The target is a DNA-binding protein.

Target sequence: MDYMTLKEASEKWGVTPRRINYYCAGGRIPGAVKMATIWLIPKDAEKPSDRRRRKRGDVCDKDCNM

Starting minibinder: SNPEAEKAKKIREIAAKLKEILEEVKEKKKAKGGKLDEEELSELALEFLSVASGLPKHAQPPAIALFNRVADGKEDNIDGALRRIVAKALQ

Co-folded model of the target and the binder:
Amino acid sequence: MDYMTLKEASEKWGVTPRRINYYCAGGRIPGAVKMATIWLIPKDAEKPSDRRRRKRGDVCDKDCNM
Amino acid sequence: SNPEAEKAKKIREIAAKLKEILEEVKEKKKAKGGKLDEEELSELALEFLSVASGLPKHAQPPAIALFNRVADGKEDNIDGALRRIVAKALQ
């Protein structure tokens, strides 16, 4: 399996290295591995989902009114 | 033709390649006064992970942990650690 650096992922996805580091630390990139001080990301990994854009819909149903 | 002997041979060959990479990390740290720049570390880490991916999945985490200890200068016995990883891979 081929891996890319955080810098390479930044260039590929158009996302800052700081944000990609946040994704890696949050477990949002499956298969990402931290080796010593660097993150390695599978080259076939998908950019983490942008579910926040849809998040403003119905948030709670059962416990919000209880 | 002994399938278990073939598996063991392949795993030991992988371990030998891992050892070479770990010794290079150690040598480069020594040559540079205890630090590796990120470019060198990235190249060694990429190579290490590529080789370690040939191990059974349950043996890959200990191999990655070994790389981390060597990169931090906290591993005194690379050979012993690799022997334990080989033993785990053969389980």

Every structure and binding outcome here is predicted by computation, not measured in a lab.

## Round 1: S42L and L49D

On the binder's second helix, S42 grazes target T5 and I38, while L49 rests against target Y3, M35 and L40. Are S42L and L49D good or bad news?

Prediction: Bad news; binding suffers, and the starting design remains the incumbent, our best so far. No reliable bound arrangement emerges. Burying a charge among greasy side chains is a likely cause, though the two substitutions are not tested separately.

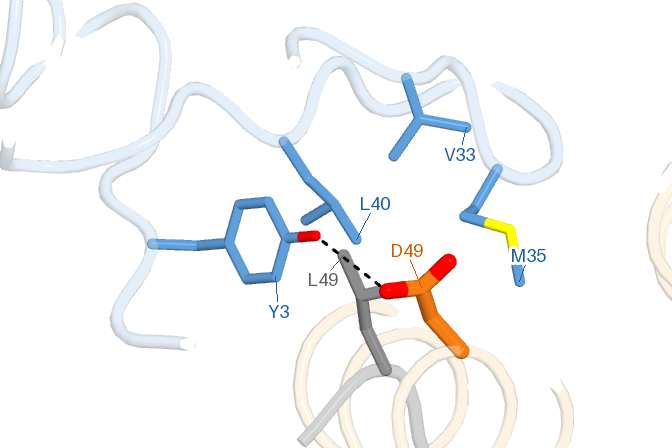
L49D beside target Y3, V33, M35 and L40, with the old side chain gray, the new one orange and the target blue. Dashes in these pictures mark polar contacts in a single prediction; the text counts only contacts that most of the models share.

## Round 2: E38D, S42D and A45F

Along the same helix, E38 has no lasting target contact, S42 brushes target T5 and I38, and A45 meets target M35. Do E38D, S42D and A45F make a weaker or stronger binder?

Prediction: Weaker, so the incumbent stays. The variant's placement is uncertain. Phenylalanine may crowd a space suited to alanine, and D42 puts a charge near hydrophobic target I38.

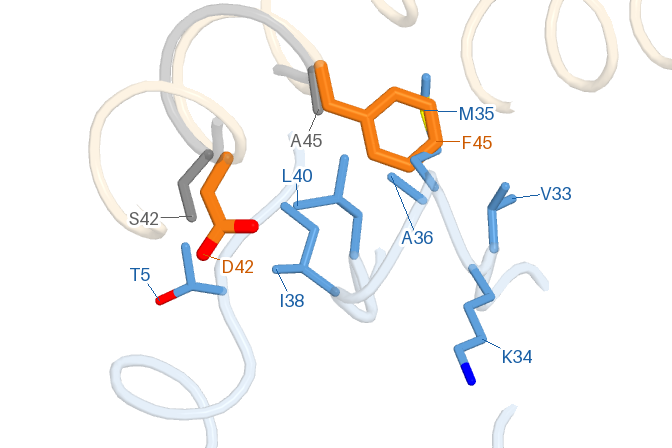
S42D and A45F overlaid on the incumbent's pose, near target T5, M35 and I38.

## Round 3: N68G and A71V

On helix 3, N68 hydrogen-bonds to the backbone of target A36, a loop residue that A71 just reaches. Should N68G with A71V be a priority?

Prediction: No particular reason; binding is about unchanged, and neither is kept. G68 loses the hydrogen bond, but V71 and F67 now press on target A36, and A45 reaches target I38. The added packing may offset the loss.

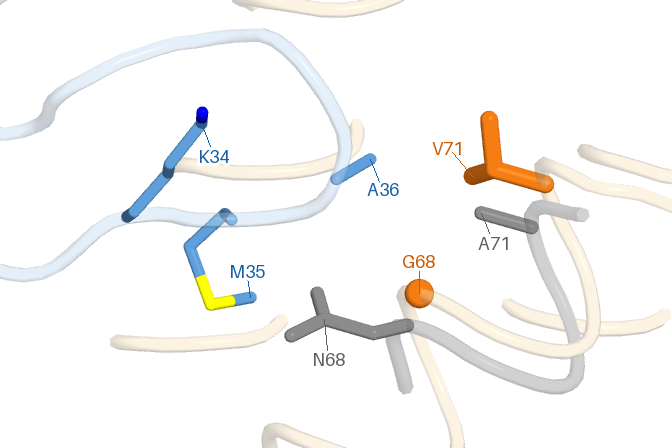
N68G and A71V beside target K34, M35 and A36.

## Round 4: A45Q and L46I

Binder A45 sits against target M35, and its neighbor L46 against target Y3 and L40. Do A45Q and L46I favor binding or disfavor it?

Prediction: They disfavor it and are dropped. No dependable complex is modelled. Glutamine may be too long and polar here, or isoleucine's branching near the backbone may disturb the helix.

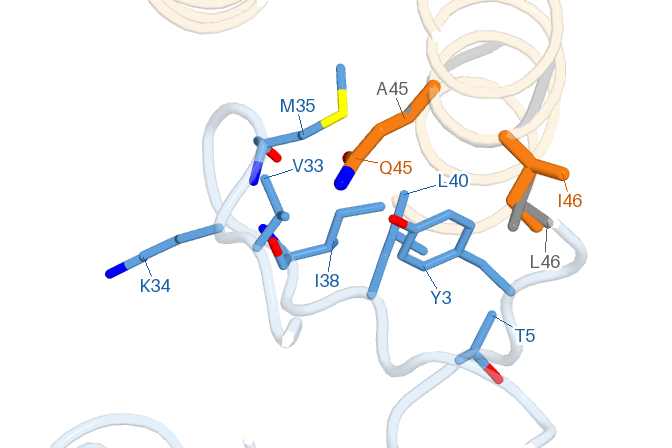
A45Q and L46I overlaid on the incumbent's pose, near target Y3, M35 and L40.

## Round 5: S42F, N68D and A71V

Binder S42 only skims target T5 and I38, while N68 hydrogen-bonds to target A36 and A71 grazes it. How do S42F, N68D and A71V rate?

Prediction: Beneficial, most likely, and all three enter the incumbent. F42 spreads across target Y3, M4, T5, I38 and L40. D68 keeps the backbone bond to target A36, and V71 nestles against that residue. Target L40 trades binder L46 for A45, and I64 loses target V33. The ring's broad coverage plausibly drives the gain, but its effect is not isolated.

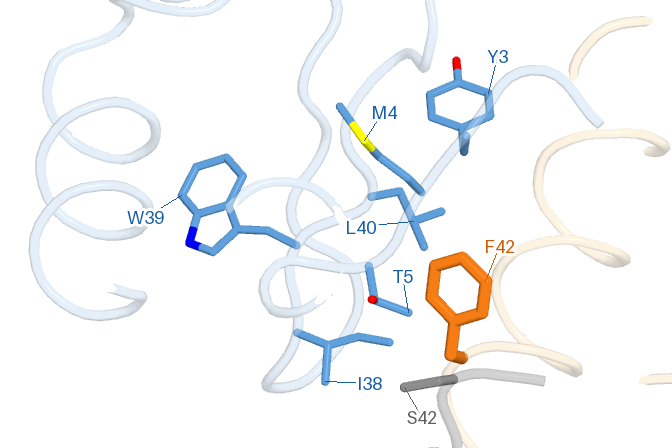
S42F among target Y3, M4, T5, I38 and L40.

## Round 6: F42D and F48Y

Binder F42 now covers that patch, and F48, also on helix 2, leans on target M35. True or false: F42D with F48Y weakens binding?

Prediction: True, by a wide margin, so the incumbent holds. The variant finds no convincing fit. Aspartate probably sacrifices the ring's packing and is costly to strip of water, though tyrosine's added hydroxyl could contribute.

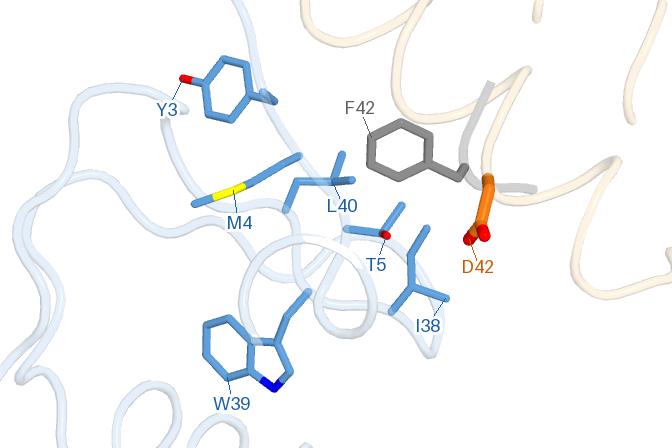
F42D beside target Y3, M4, T5, I38 and L40.

## Round 7: A45S and L49A

Binder A45 touches target M35 and L40; L49 touches both, plus target Y3 and V33. What news do A45S and L49A bring?

Prediction: Very bad news; binding suffers badly, and both are discarded. The bound position is unresolved. Alanine likely leaves a hollow over the target's strands, while serine adds polarity to an oily contact.

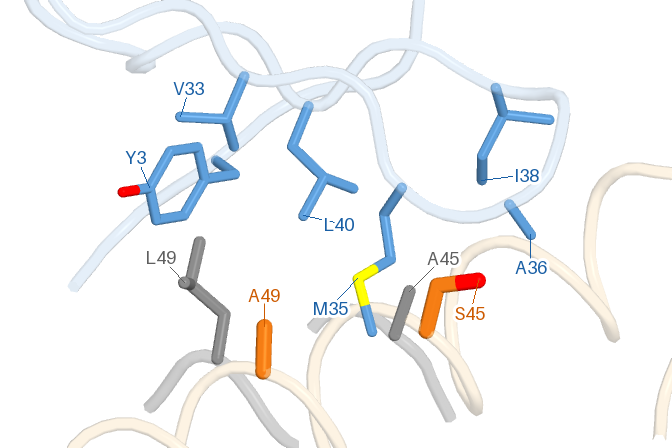
L49A and A45S near target Y3, V33, M35 and L40.

## Round 8: D72A and I85V

Neither D72 on helix 3 nor I85 on helix 4 consistently touches the target. Do D72A and I85V make the binder weaker?

Prediction: Not weaker; stronger, in fact, and both carry forward. Neither new residue engages the target, so contacts do not explain the gain.

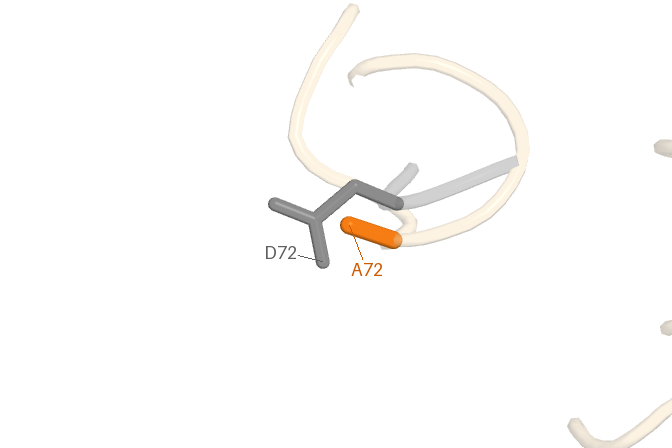
D72A, with no target residue close enough to draw.

## Round 9: F42D and R83A

Binder F42 lies over target Y3, M4, T5, I38 and L40, whereas R83 on helix 4 has no regular target partner. Should F42D with R83A be prioritized?

Prediction: No, binding falls steeply, and the incumbent stands. Again no trustworthy complex appears. With a different companion substitution this time, suspicion settles on F42D.

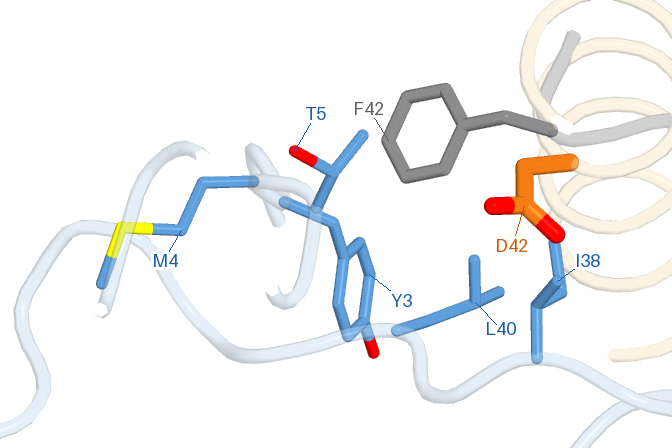
F42D overlaid on the incumbent's pose, near target Y3, T5, I38 and L40.

## Round 10: F42D, E47K and S50E

Binder F42 covers the same patch, while E47 and S50 on its helix make no persistent target contact. Do F42D, E47K and S50E favor binding or disfavor it?

Prediction: They strongly disfavor it, and none is kept. The binder has no clear docking position. The other charge changes may matter, but replacing the ring with aspartate is the common thread with rounds 6 and 9.

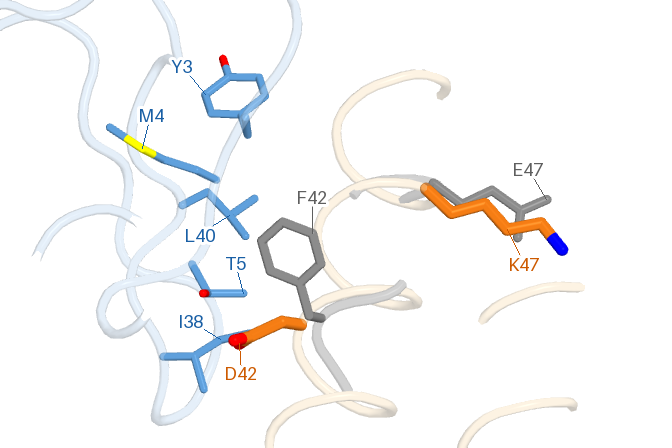
F42D and E47K overlaid on the incumbent's pose, with target Y3, T5, I38 and L40.

## Round 11: F42K and F48W

Binder F42 spans the patch around target Y3 and I38, and F48 contacts target M35. How do F42K and F48W rate?

Prediction: Harmful, most likely, so the incumbent remains. Of that patch, K42 keeps only target T5, adding a salt bridge to target E8. W48 still meets target M35, and target L40 switches from binder A45 to L46. The salt bridge may explain why the loss is smaller than with F42D, yet it seemingly cannot replace the ring.

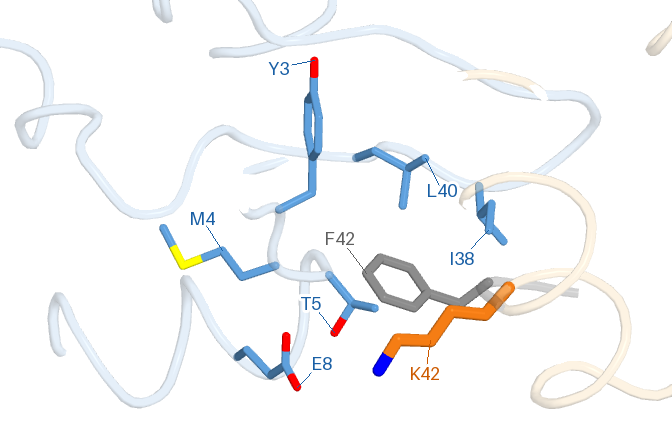
F42K with target Y3, T5, E8, I38 and L40.

## Round 12: L49Y and F67M

Binder L49 contacts target Y3, V33, M35 and L40, and F67 on helix 3 contacts target M35 and A36. True or false: L49Y with F67M weakens binding?

Prediction: True, it becomes far weaker, and both are rejected. Y49 keeps leucine's partners, but M67 loses target A36, and A45 exchanges target M35 and L40 for I38. A poorly accommodated hydroxyl or the missing F67 ring may shift the fit.

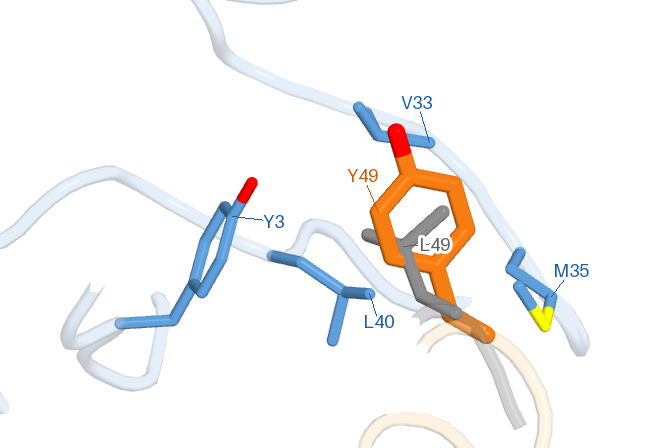
L49Y against target Y3, V33, M35 and L40.

## Round 13: D68S and V71L

Binder D68 and V71 both rest on target A36, with D68 also hydrogen-bonding to its backbone. Are D68S and V71L good or bad news?

Prediction: Bad news; binding suffers greatly, and the incumbent stays. Both replacements preserve those contacts, although binder L41 loses target A36. Bulkier leucine might nudge the loop, but the contacts hardly explain so large a drop.

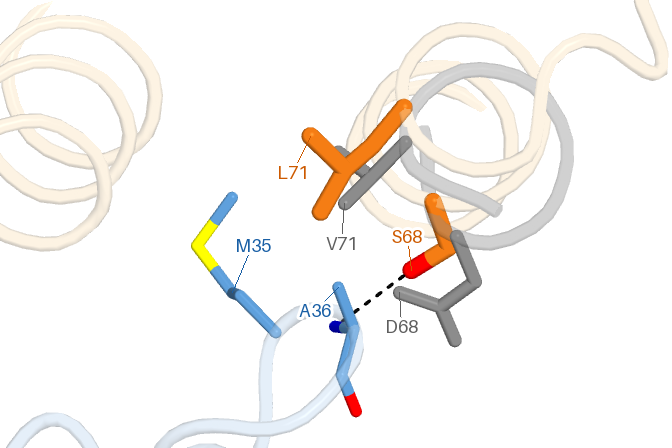
D68S and V71L beside target M35 and A36.

## Round 14: N2P and L49F

N2, in the binder's opening loop, has no stable target contact, while L49 sits among target Y3, V33, M35 and L40. Do N2P and L49F make a weaker or stronger binder?

Prediction: Stronger, and both join the incumbent. F49 retains the same partners, P2 stays out of the interface, and A45 loses target L40. Phenylalanine may fill this hydrophobic site better than leucine without tyrosine's polar hydroxyl, though P2 could help indirectly.

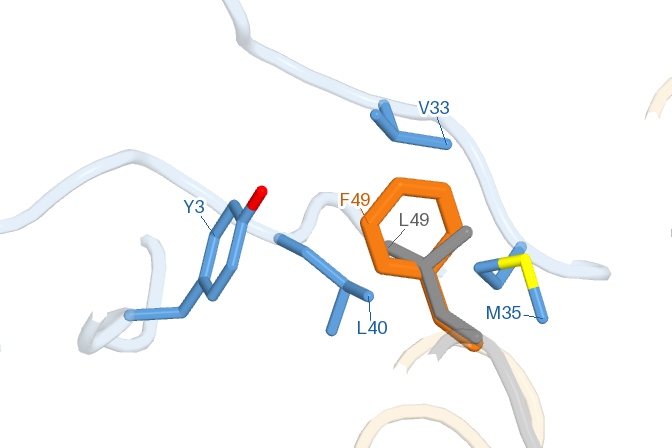
L49F against target Y3, V33, M35 and L40.

## Round 15: S50K and Q60L

S50 on helix 2 and Q60 on helix 3 both lack a steady partner on the target. Should S50K with Q60L be a priority?

Prediction: Yes, binding rises, and both are kept. K50 only brushes target M1, L60 makes no lasting contact, and L46 regains target L40. A subtle resettling of the helices may be responsible.

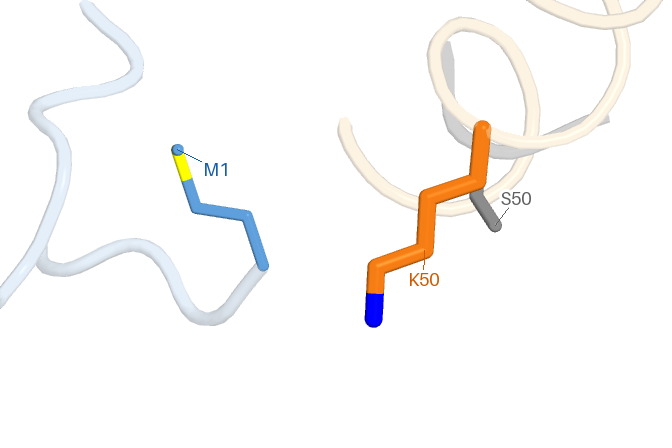
S50K near target M1.

## Round 16: F49P and V71T

Binder F49 lies against target Y3, V33, M35 and L40, and V71 against target A36. Do F49P and V71T favor binding or disfavor it?

Prediction: They heavily disfavor it and are dropped. No credible binding mode remains. Proline removes the ring and probably distorts helix 2, while threonine makes a nonpolar contact more polar.

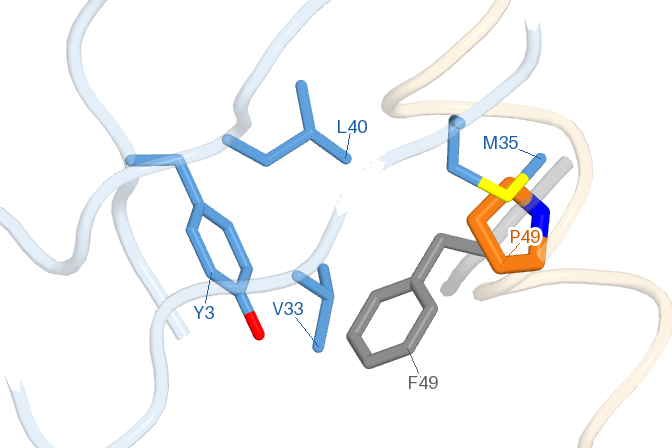
F49P beside target Y3, V33, M35 and L40.

## What this target wants

The best design is the incumbent from round 15, predicted to bind far better than the start. It carries N2P, S42F, L49F, S50K, Q60L, N68D, A71V, D72A and I85V.

Final sequence: SPPEAEKAKKIREIAAKLKEILEEVKEKKKAKGGKLDEEELFELALEFFKVASGLPKHALPPAIALFDRVVAGKEDNIDGALRRVVAKALQ

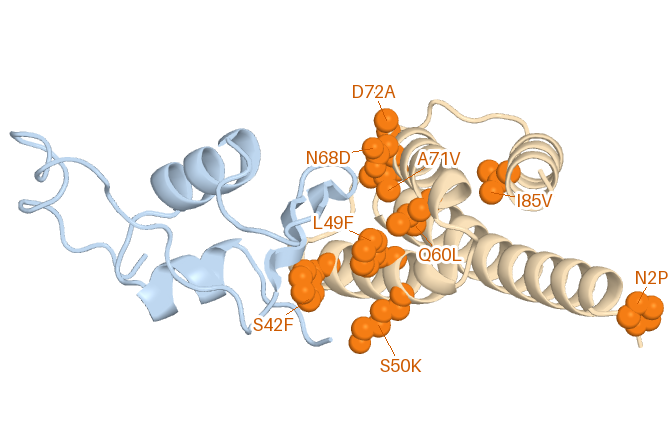
The final complex, with the target pale blue, the binder pale orange and side chains that differ from the start as orange spheres.

The predictions favor a hydrophobic face on binder helix 2, with F42 covering target Y3, M4, T5, I38 and L40, and F49 covering target Y3, V33, M35 and L40. Binder L41, L46, F48 and a small A45 complete that face. On helix 3, I64 and F67 help enclose target M35, while target A36 receives a backbone hydrogen bond from D68 and nonpolar packing from F67 and a compact V71.

They disfavor designs with a charge at binder position 42, a larger or polar residue at 45, or aspartate, alanine, tyrosine or proline at 49. Variants carrying F67M, or D68S with V71L, also fare poorly. Because substitutions always arrive in groups, these preferences are inferences, best supported at positions 42 and 49.